Redesigning a minibinder against bacterioferritin-associated ferredoxin

The target is bacterioferritin-associated ferredoxin from Bacillota: MASKGIICTTNNVEYLAFRKAQIGGARTLEELKAVTGACGECEGCKENVDYIMTMLCGCKTVTFQDVLTAISNGAETADQVSEITGAGTDCGKCKALVANVIELGR

The starting binder: GEELVEEMVEEAAEILELGKMGALVYEASLDYAKKVAEQLRKFLEERGEEVELRERDKSKSYWVTFQLNEKSYISIWYDEDDEELWIIISRRA

Predicted starting complex, target first:
């Protein structure tokens, strides 16, 4: 439910906007706030931002760290990461996010 | 058209020159997104920027990252599902 709704109720910032920001390279809270306009201080932000920053693919329970680990073990493509972790098999945004993590190494 | 591409590049350049972070989001096509990326590349090169370019063109996503230094970048990402062009400017501490 949080994955489809408003995260920042103060500035009306949706979950999807955070994912798009992450696909573009945003990682830290400071980057996410600047890119999305989220305030970081409302109940919606406080309840969800740690999950958003940690969880890359909720459907498959794959974290950013899981993807980084797969990369460190030799995965070079989003398809290889998906094969190892399951990320992106059901959701196109997750695969785009995996691709960005591979490009940036973070 | 081409005037919109130039305006988008100028807006991104302004954010970068002011030392800010932010995003610009536009309705766009893939071809338009590629034109914006090309014009931004030329803009950066004309200013004498040494940029590391990384580009990925896949069926579900197109994006380009212009790495300006260790902590600063401009990222252009095309969201095929929503037909949106994202230009992300980041200055990481």

Every structure and binding outcome here comes from computed prediction, not from measurement.

Trial 1. The binder swaps are W to E at position 86 and R to Q at position 92. W86, on strand 5, rests against target K20, while loop residue R92 forms a salt bridge with target E31 and lies near the like-charged target R106. Introducing these swaps is predicted to lower binding, so the starting binder remains the working design. The variant cannot be placed reliably on the target. Losing either the aromatic packing or the salt bridge could be responsible.

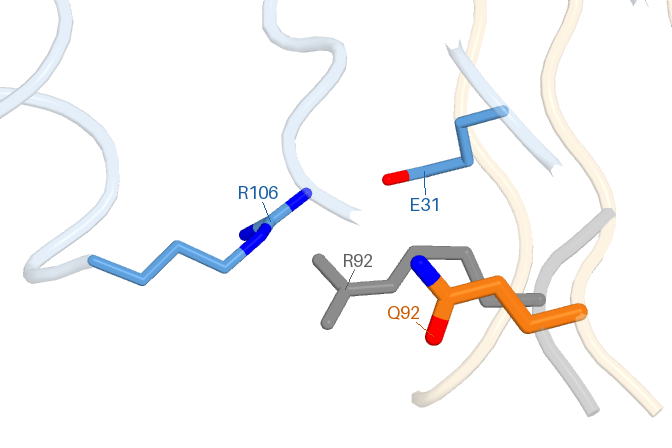
R to Q at position 92, overlaid on the earlier pose near target E31 and R106, with the old side chain gray, the new one orange and target residues blue. Throughout, dashed lines are the polar contacts of just the one model drawn; only those that persist from model to model count as bonds in the text.

Trial 2. The swaps are D to Q at position 79, D to W at position 81 and R to Q at position 92. Binder D79, on strand 4, pairs with target K20 and K93, loop residue D81 with target K93, and binder R92 with target E31. Under these swaps, predicted affinity moves downward, and none is kept. The pose is too uncertain to show new contacts. Removing acids that face lysines plausibly hurts, but the swap at position 92 may contribute too.

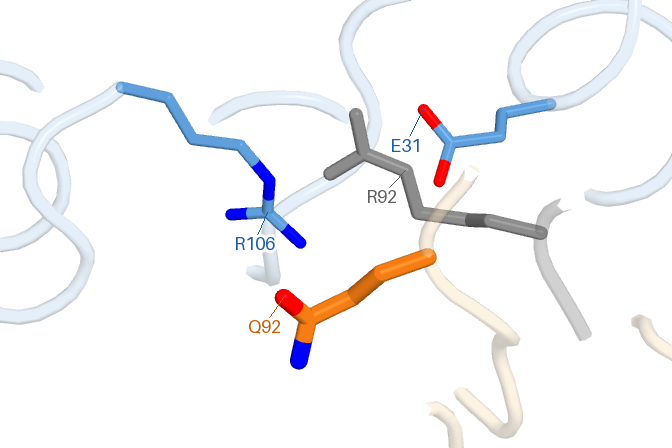
R to Q at position 92, beside target E31 and R106.

Trial 3. The only swap is W to F at position 63, on strand 3, where the tryptophan lies against target A99, N100 and E103. Basically, this pushes predicted binding upward, and F63 enters the working design. Phenylalanine touches the same residues, while binder T65 gains packing against target L104, and binder S90 against target E31. The smaller ring probably lets the sheet settle closer while still covering the target helix.

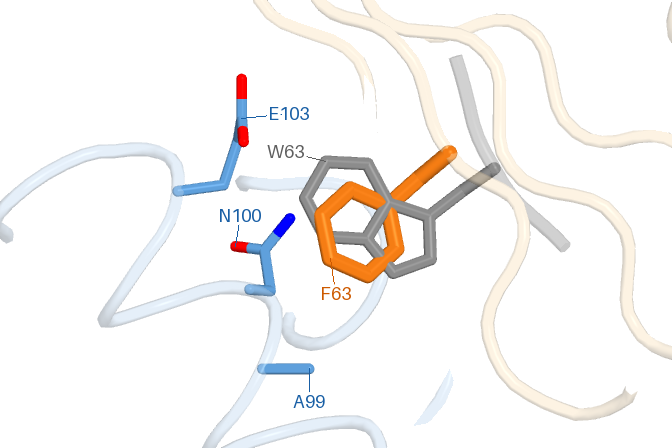
W to F at position 63, with target A99, N100 and E103.

Trial 4. The swaps are E to L at position 55, S to Y at position 75 and I to M at position 88. The backbone of binder E55 hydrogen-bonds to target E103, binder S75 bonds to the backbone of target G24, and binder I88 contacts target A21, G24 and V35. The bottom line is poorer predicted binding, and the working design stands. No dependable pose emerges. Tyrosine may be too bulky so near the target backbone, though its effect is not isolated.

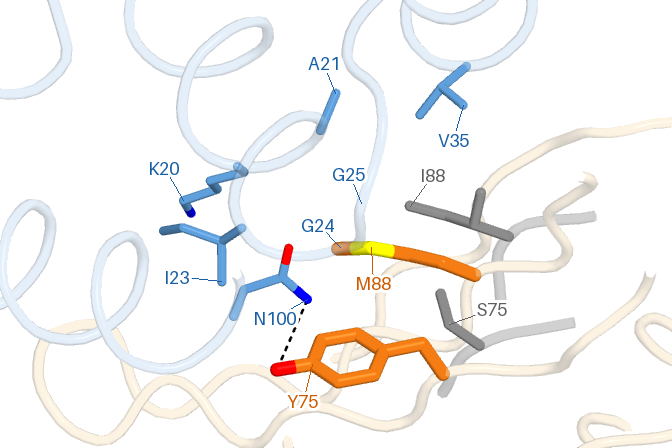
I to M at position 88 and S to Y at position 75, among target residues including A21, G24 and V35.

Trial 5. The swaps are K to V at position 58, N to P at position 69, I to L at position 88 and S to I at position 90. Binder K58 and N69 have no lasting target contact. On strand 5, I88 touches target A21, G24 and V35, and binder S90 hydrogen-bonds to target E31. Following these swaps, the target is expected to be bound better than by the working design, and all are adopted. Binder V58 reaches target A99, binder I90 covers target A26 and E31, binder L88 keeps the old partners, and the proline stays off the target. Added nonpolar contact likely outweighs lost hydrogen bonding, but the credit belongs to the group.

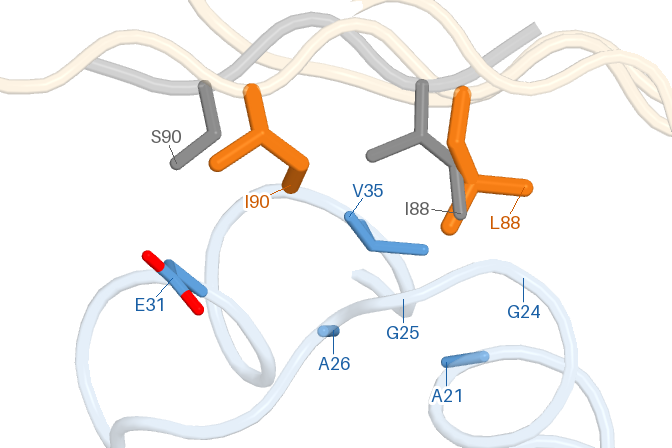
I to L at position 88 and S to I at position 90, with target A21, G24, G25, A26, E31 and V35.

Trial 6. The swaps are R to N at position 54 and Q to Y at position 67. R54, on binder strand 2, makes a salt bridge with target E103, while Q67, on strand 3, only grazes target E103 and L104. The outcome is a large predicted stabilization of the complex, and both swaps carry forward. Binder N54 hydrogen-bonds to target E103, and binder Y67 bonds to both its side chain and its backbone. Binder R56 and Y73 also gain hydrogen bonds to target N100 and R106, respectively. The long, rigid tyrosine may deliver its hydroxyl where glutamine could not hold a contact, although this trial alone cannot separate the swaps.

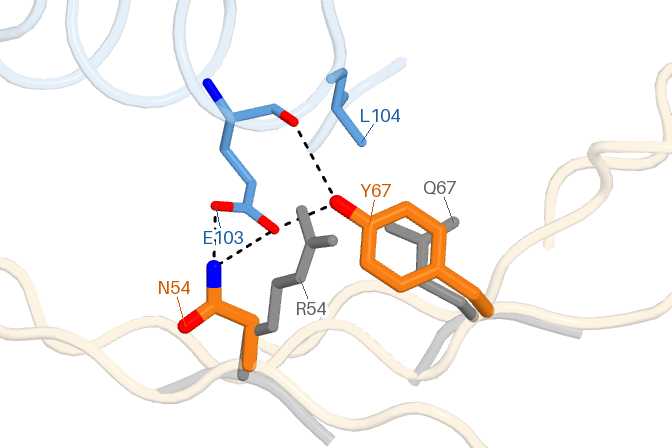
Q to Y at position 67 and R to N at position 54, near target E103 and L104.

Trial 7. The swaps are Y to E at position 73, D to L at position 79 and R to Q at position 92. Binder Y73, on strand 4, lies against target G25 and L104 and hydrogen-bonds to the target's G25 backbone and R106. Binder D79 pairs with target K93, and binder R92 leans on target R106. Introducing these swaps is predicted to lower binding sharply, so they are dropped. Binder E73 forms a salt bridge and Q92 a hydrogen bond with target R106, while the leucine merely brushes target I23 and A96. Better charge matching around that arginine apparently cannot repay the lost ring and lysine pairing.

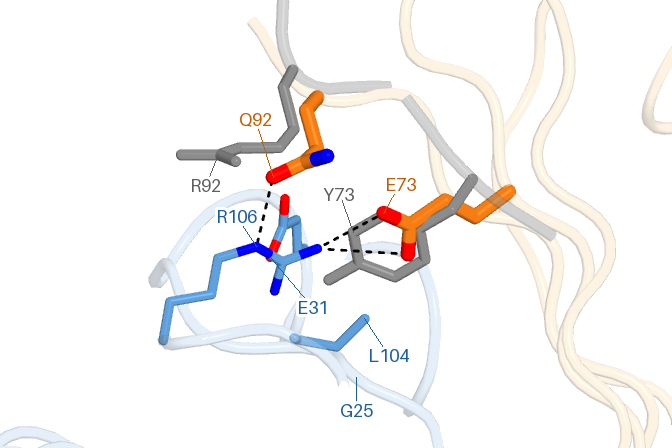
Y to E at position 73 and R to Q at position 92, with target G25, E31, L104 and R106.

Trial 8. The swaps are V to M at position 58, Y to V at position 73 and S to L at position 75. Binder V58 touches target A99, binder Y73 spans target G25, L104 and R106, and binder S75 bonds to the backbone of target G24. Under these swaps, modelled affinity moves far downward, and the working design stays. Methionine still meets target A99, but the new valine has no steady partner, and leucine touches target G24 without a hydrogen bond. The likely lesson is that the exposed backbone at this helix end needs polar partners.

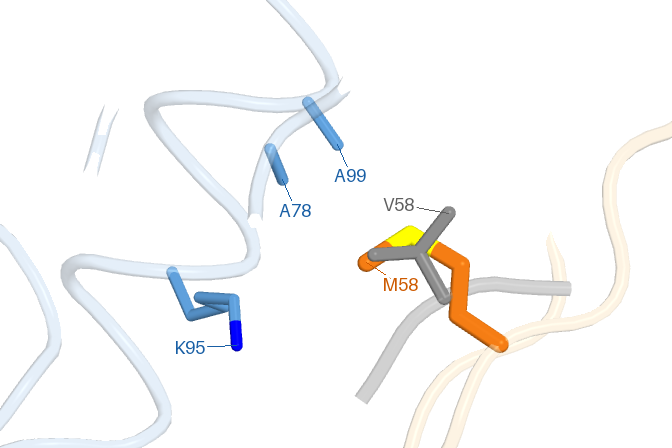
V to M at position 58, with target A78, K95 and A99.

Trial 9. The swaps are Q to A at position 39 on binder helix 2, D to E at position 57 on strand 2 and I to V at position 87 on strand 5. None of the old residues holds a target contact. In short, the set pushes predicted binding upward and joins the working design. The new residues also stay off the target. Binder L88 gains contact with target A26, and binder R56 loses its salt bridge to target E103. These shifts do not clearly explain the gain.

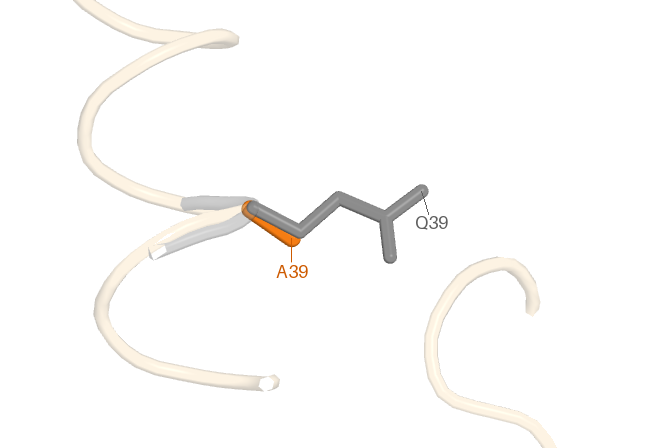
Q to A at position 39, with no target residue near enough to draw.

Trial 10. The swaps are M to S at position 21 and R to M at position 56. M21, in a binder loop, rests on target E31 and A34. Binder R56, on strand 2, hydrogen-bonds to target N100 and lies along target E103. The bottom line is much poorer predicted binding, and neither swap is kept. The serine hardly reaches target A34, while the new methionine contacts target A99 and E103 without the hydrogen bond. Either loss could matter.

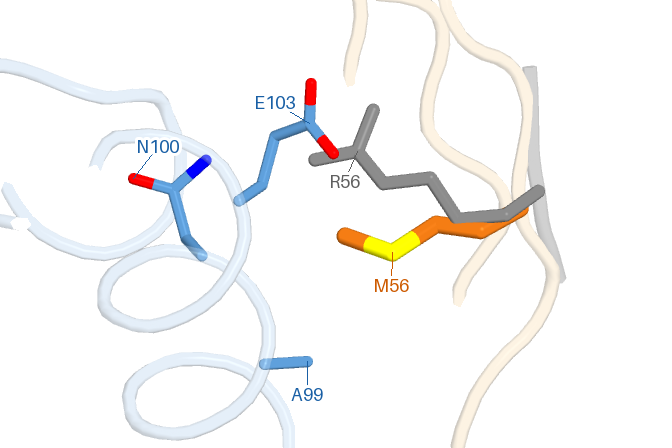
R to M at position 56, with target A99, N100 and E103.

Trial 11. The swaps are N to R at position 54 and E to R at position 83. Binder N54 hydrogen-bonds to target E103, and binder E83, on strand 5, has no regular target partner. Following these swaps, the target is predicted to be bound about as well as by the working design, which is retained. Binder R54 and R56 regain salt bridges to target E103, while binder R83 stays unengaged. One polar interaction seems to substitute for another.

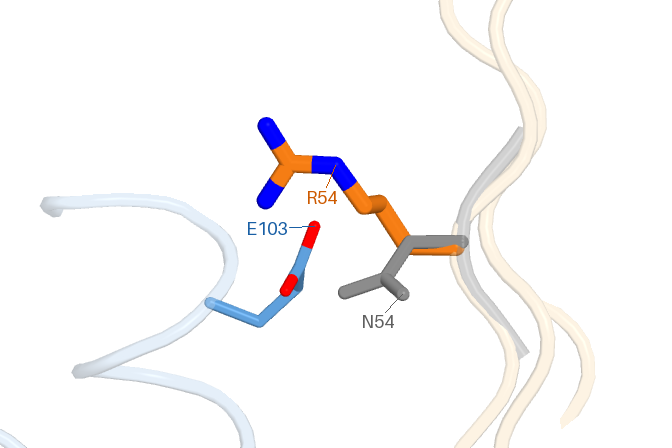
N to R at position 54, facing target E103.

Trial 12. The swaps are M to S at position 21 and L to V at position 24. Binder M21 covers target E31 and A34, whereas binder L24, on strand 1, makes no persistent target contact. The computed outcome is a less stable complex, so both are set aside. Serine only skims the methionine's partners, and valine remains off the interface. Lost packing at position 21 is the likeliest cause.

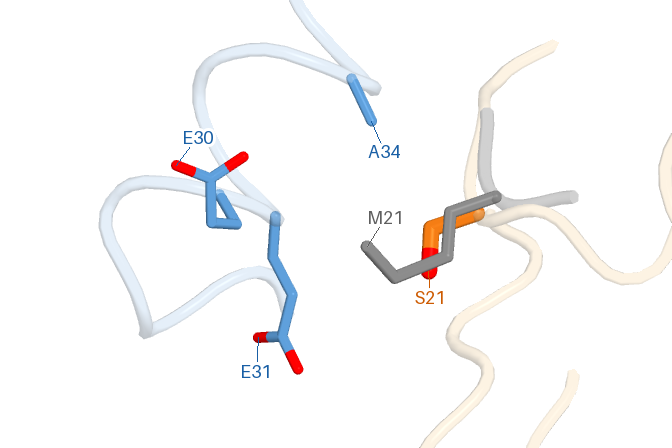
M to S at position 21, with target E30, E31 and A34.

Trial 13. The single swap is M to S at position 21, replacing the side chain that lies across target E31 and A34. Introducing it is predicted to lower binding greatly, and methionine stays. Serine makes only a glancing contact with target A34, and binder R92 shifts from target R106 to a salt bridge with target E31. This swap alone is enough for a large loss, probably because serine is too short to cover that helix. The contacts do not explain why the drop is milder in trial 12.

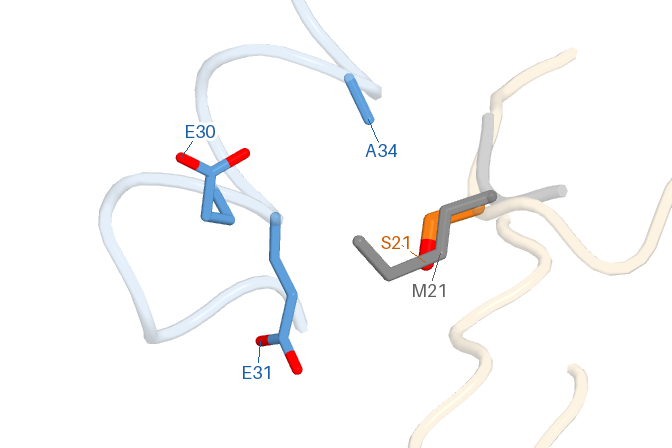
M to S at position 21, beside target E30, E31 and A34.

Trial 14. The single swap is N to R at position 54, where asparagine touches and hydrogen-bonds to target E103. Under this swap, predicted affinity hardly moves, and the working design keeps N54. Arginine makes a salt bridge with the same glutamate, and binder Y67 gains contact with target L104. Since undoing this part of trial 6 costs little, that earlier gain probably comes mainly from the tyrosine at position 67.

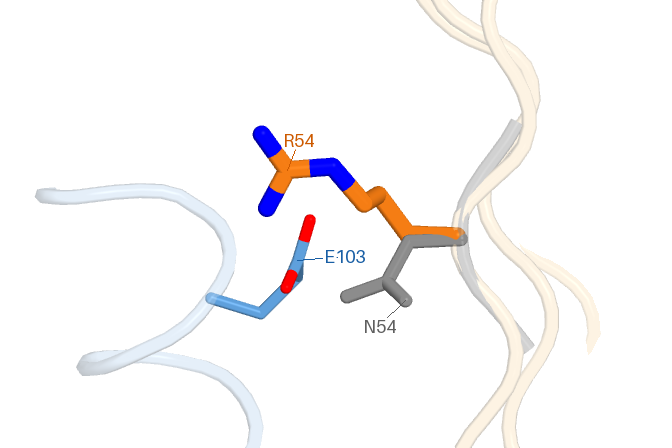
N to R at position 54, next to target E103.

Trial 15. The swaps are E to R at position 6 and N to R at position 54. E6, on binder helix 1, has no steady target partner, and binder N54 bonds to target E103. Basically, the pair pushes predicted binding neither up nor down, and it is not adopted. Binder R54 again pairs with target E103, while binder R6 stays off the target, which is presumably why its reversed charge is tolerated.

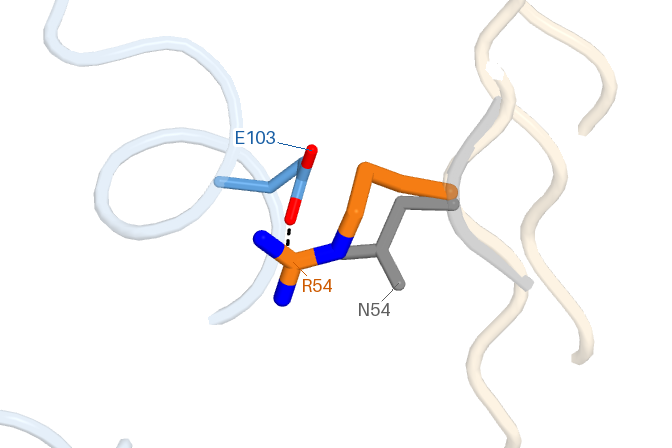
N to R at position 54, shown with target E103.

Trial 16. The swaps are R to M at position 56, S to F at position 61 and L to F at position 85. Binder R56 bonds to target N100 and touches target E103, binder S61 on strand 3 just grazes target A96, and binder L85 holds no target contact. The bottom line is far poorer predicted binding, and the working design is unchanged. Binder M56 meets target A99 and E103, binder F61 meets target G92, K93 and A96, and binder F85 stays clear. Despite the added packing, target N100 loses its contacts with binder positions 56 and 63. Removing the arginine may be costly, but no trial tests that alone.

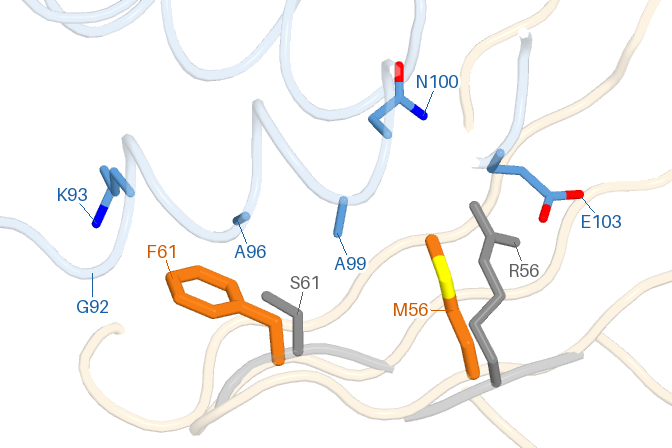
R to M at position 56 and S to F at position 61, with target G92, K93, A96, A99, N100 and E103.

The best design overall is the one from trial 9, which also carries the swaps of trials 3, 5 and 6 and is predicted to bind far better than the start.

Its sequence: GEELVEEMVEEAAEILELGKMGALVYEASLDYAKKVAEALRKFLEERGEEVELNEREVSKSYFVTFYLPEKSYISIWYDEDDEELWVLIIRRA

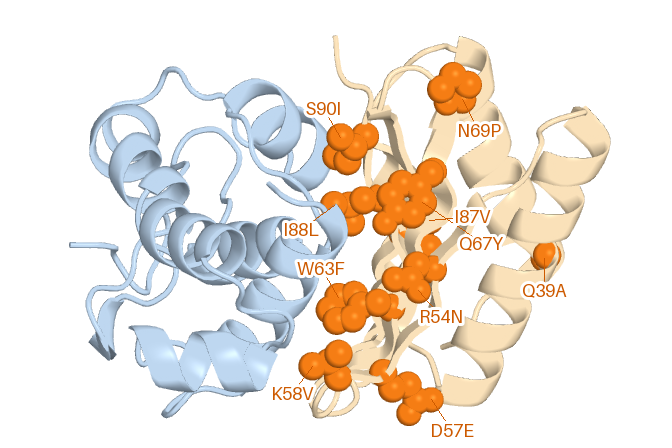
The whole final complex, with the target pale blue, the binder pale orange and side chains that differ from the start as orange spheres.

What does this target want from a binder? Around target G24 and G25, the predictions favor hydroxyl groups that bond to the backbone, supplied by binder Y73 and S75. Beside them, the nonpolar binder residues L88 and I90 cover target A26 and its surroundings, and the long binder M21 reaches target E31 and A34.

Along the target helix bearing A99, N100 and E103, the predictions favor phenylalanine over tryptophan at binder position 63 and, by inference, tyrosine at position 67. Either asparagine or arginine serves at position 54. Binder V58 and R56 also engage this helix, though the evidence for them comes only from combined swaps. Target K20 and K93 are met by the binder's acidic cluster of D79, D82 and E84, with binder W77 and W86 packed against target K20.

The clearest thing to avoid is shortening binder position 21 to serine. The predictions also disfavor combinations that replace the binder's Y73, S75, R56 or R92, or that strip acidic or aromatic partners from the target's lysines. In those variants, new packing or a new salt bridge, where it appears, does not make up for what is lost.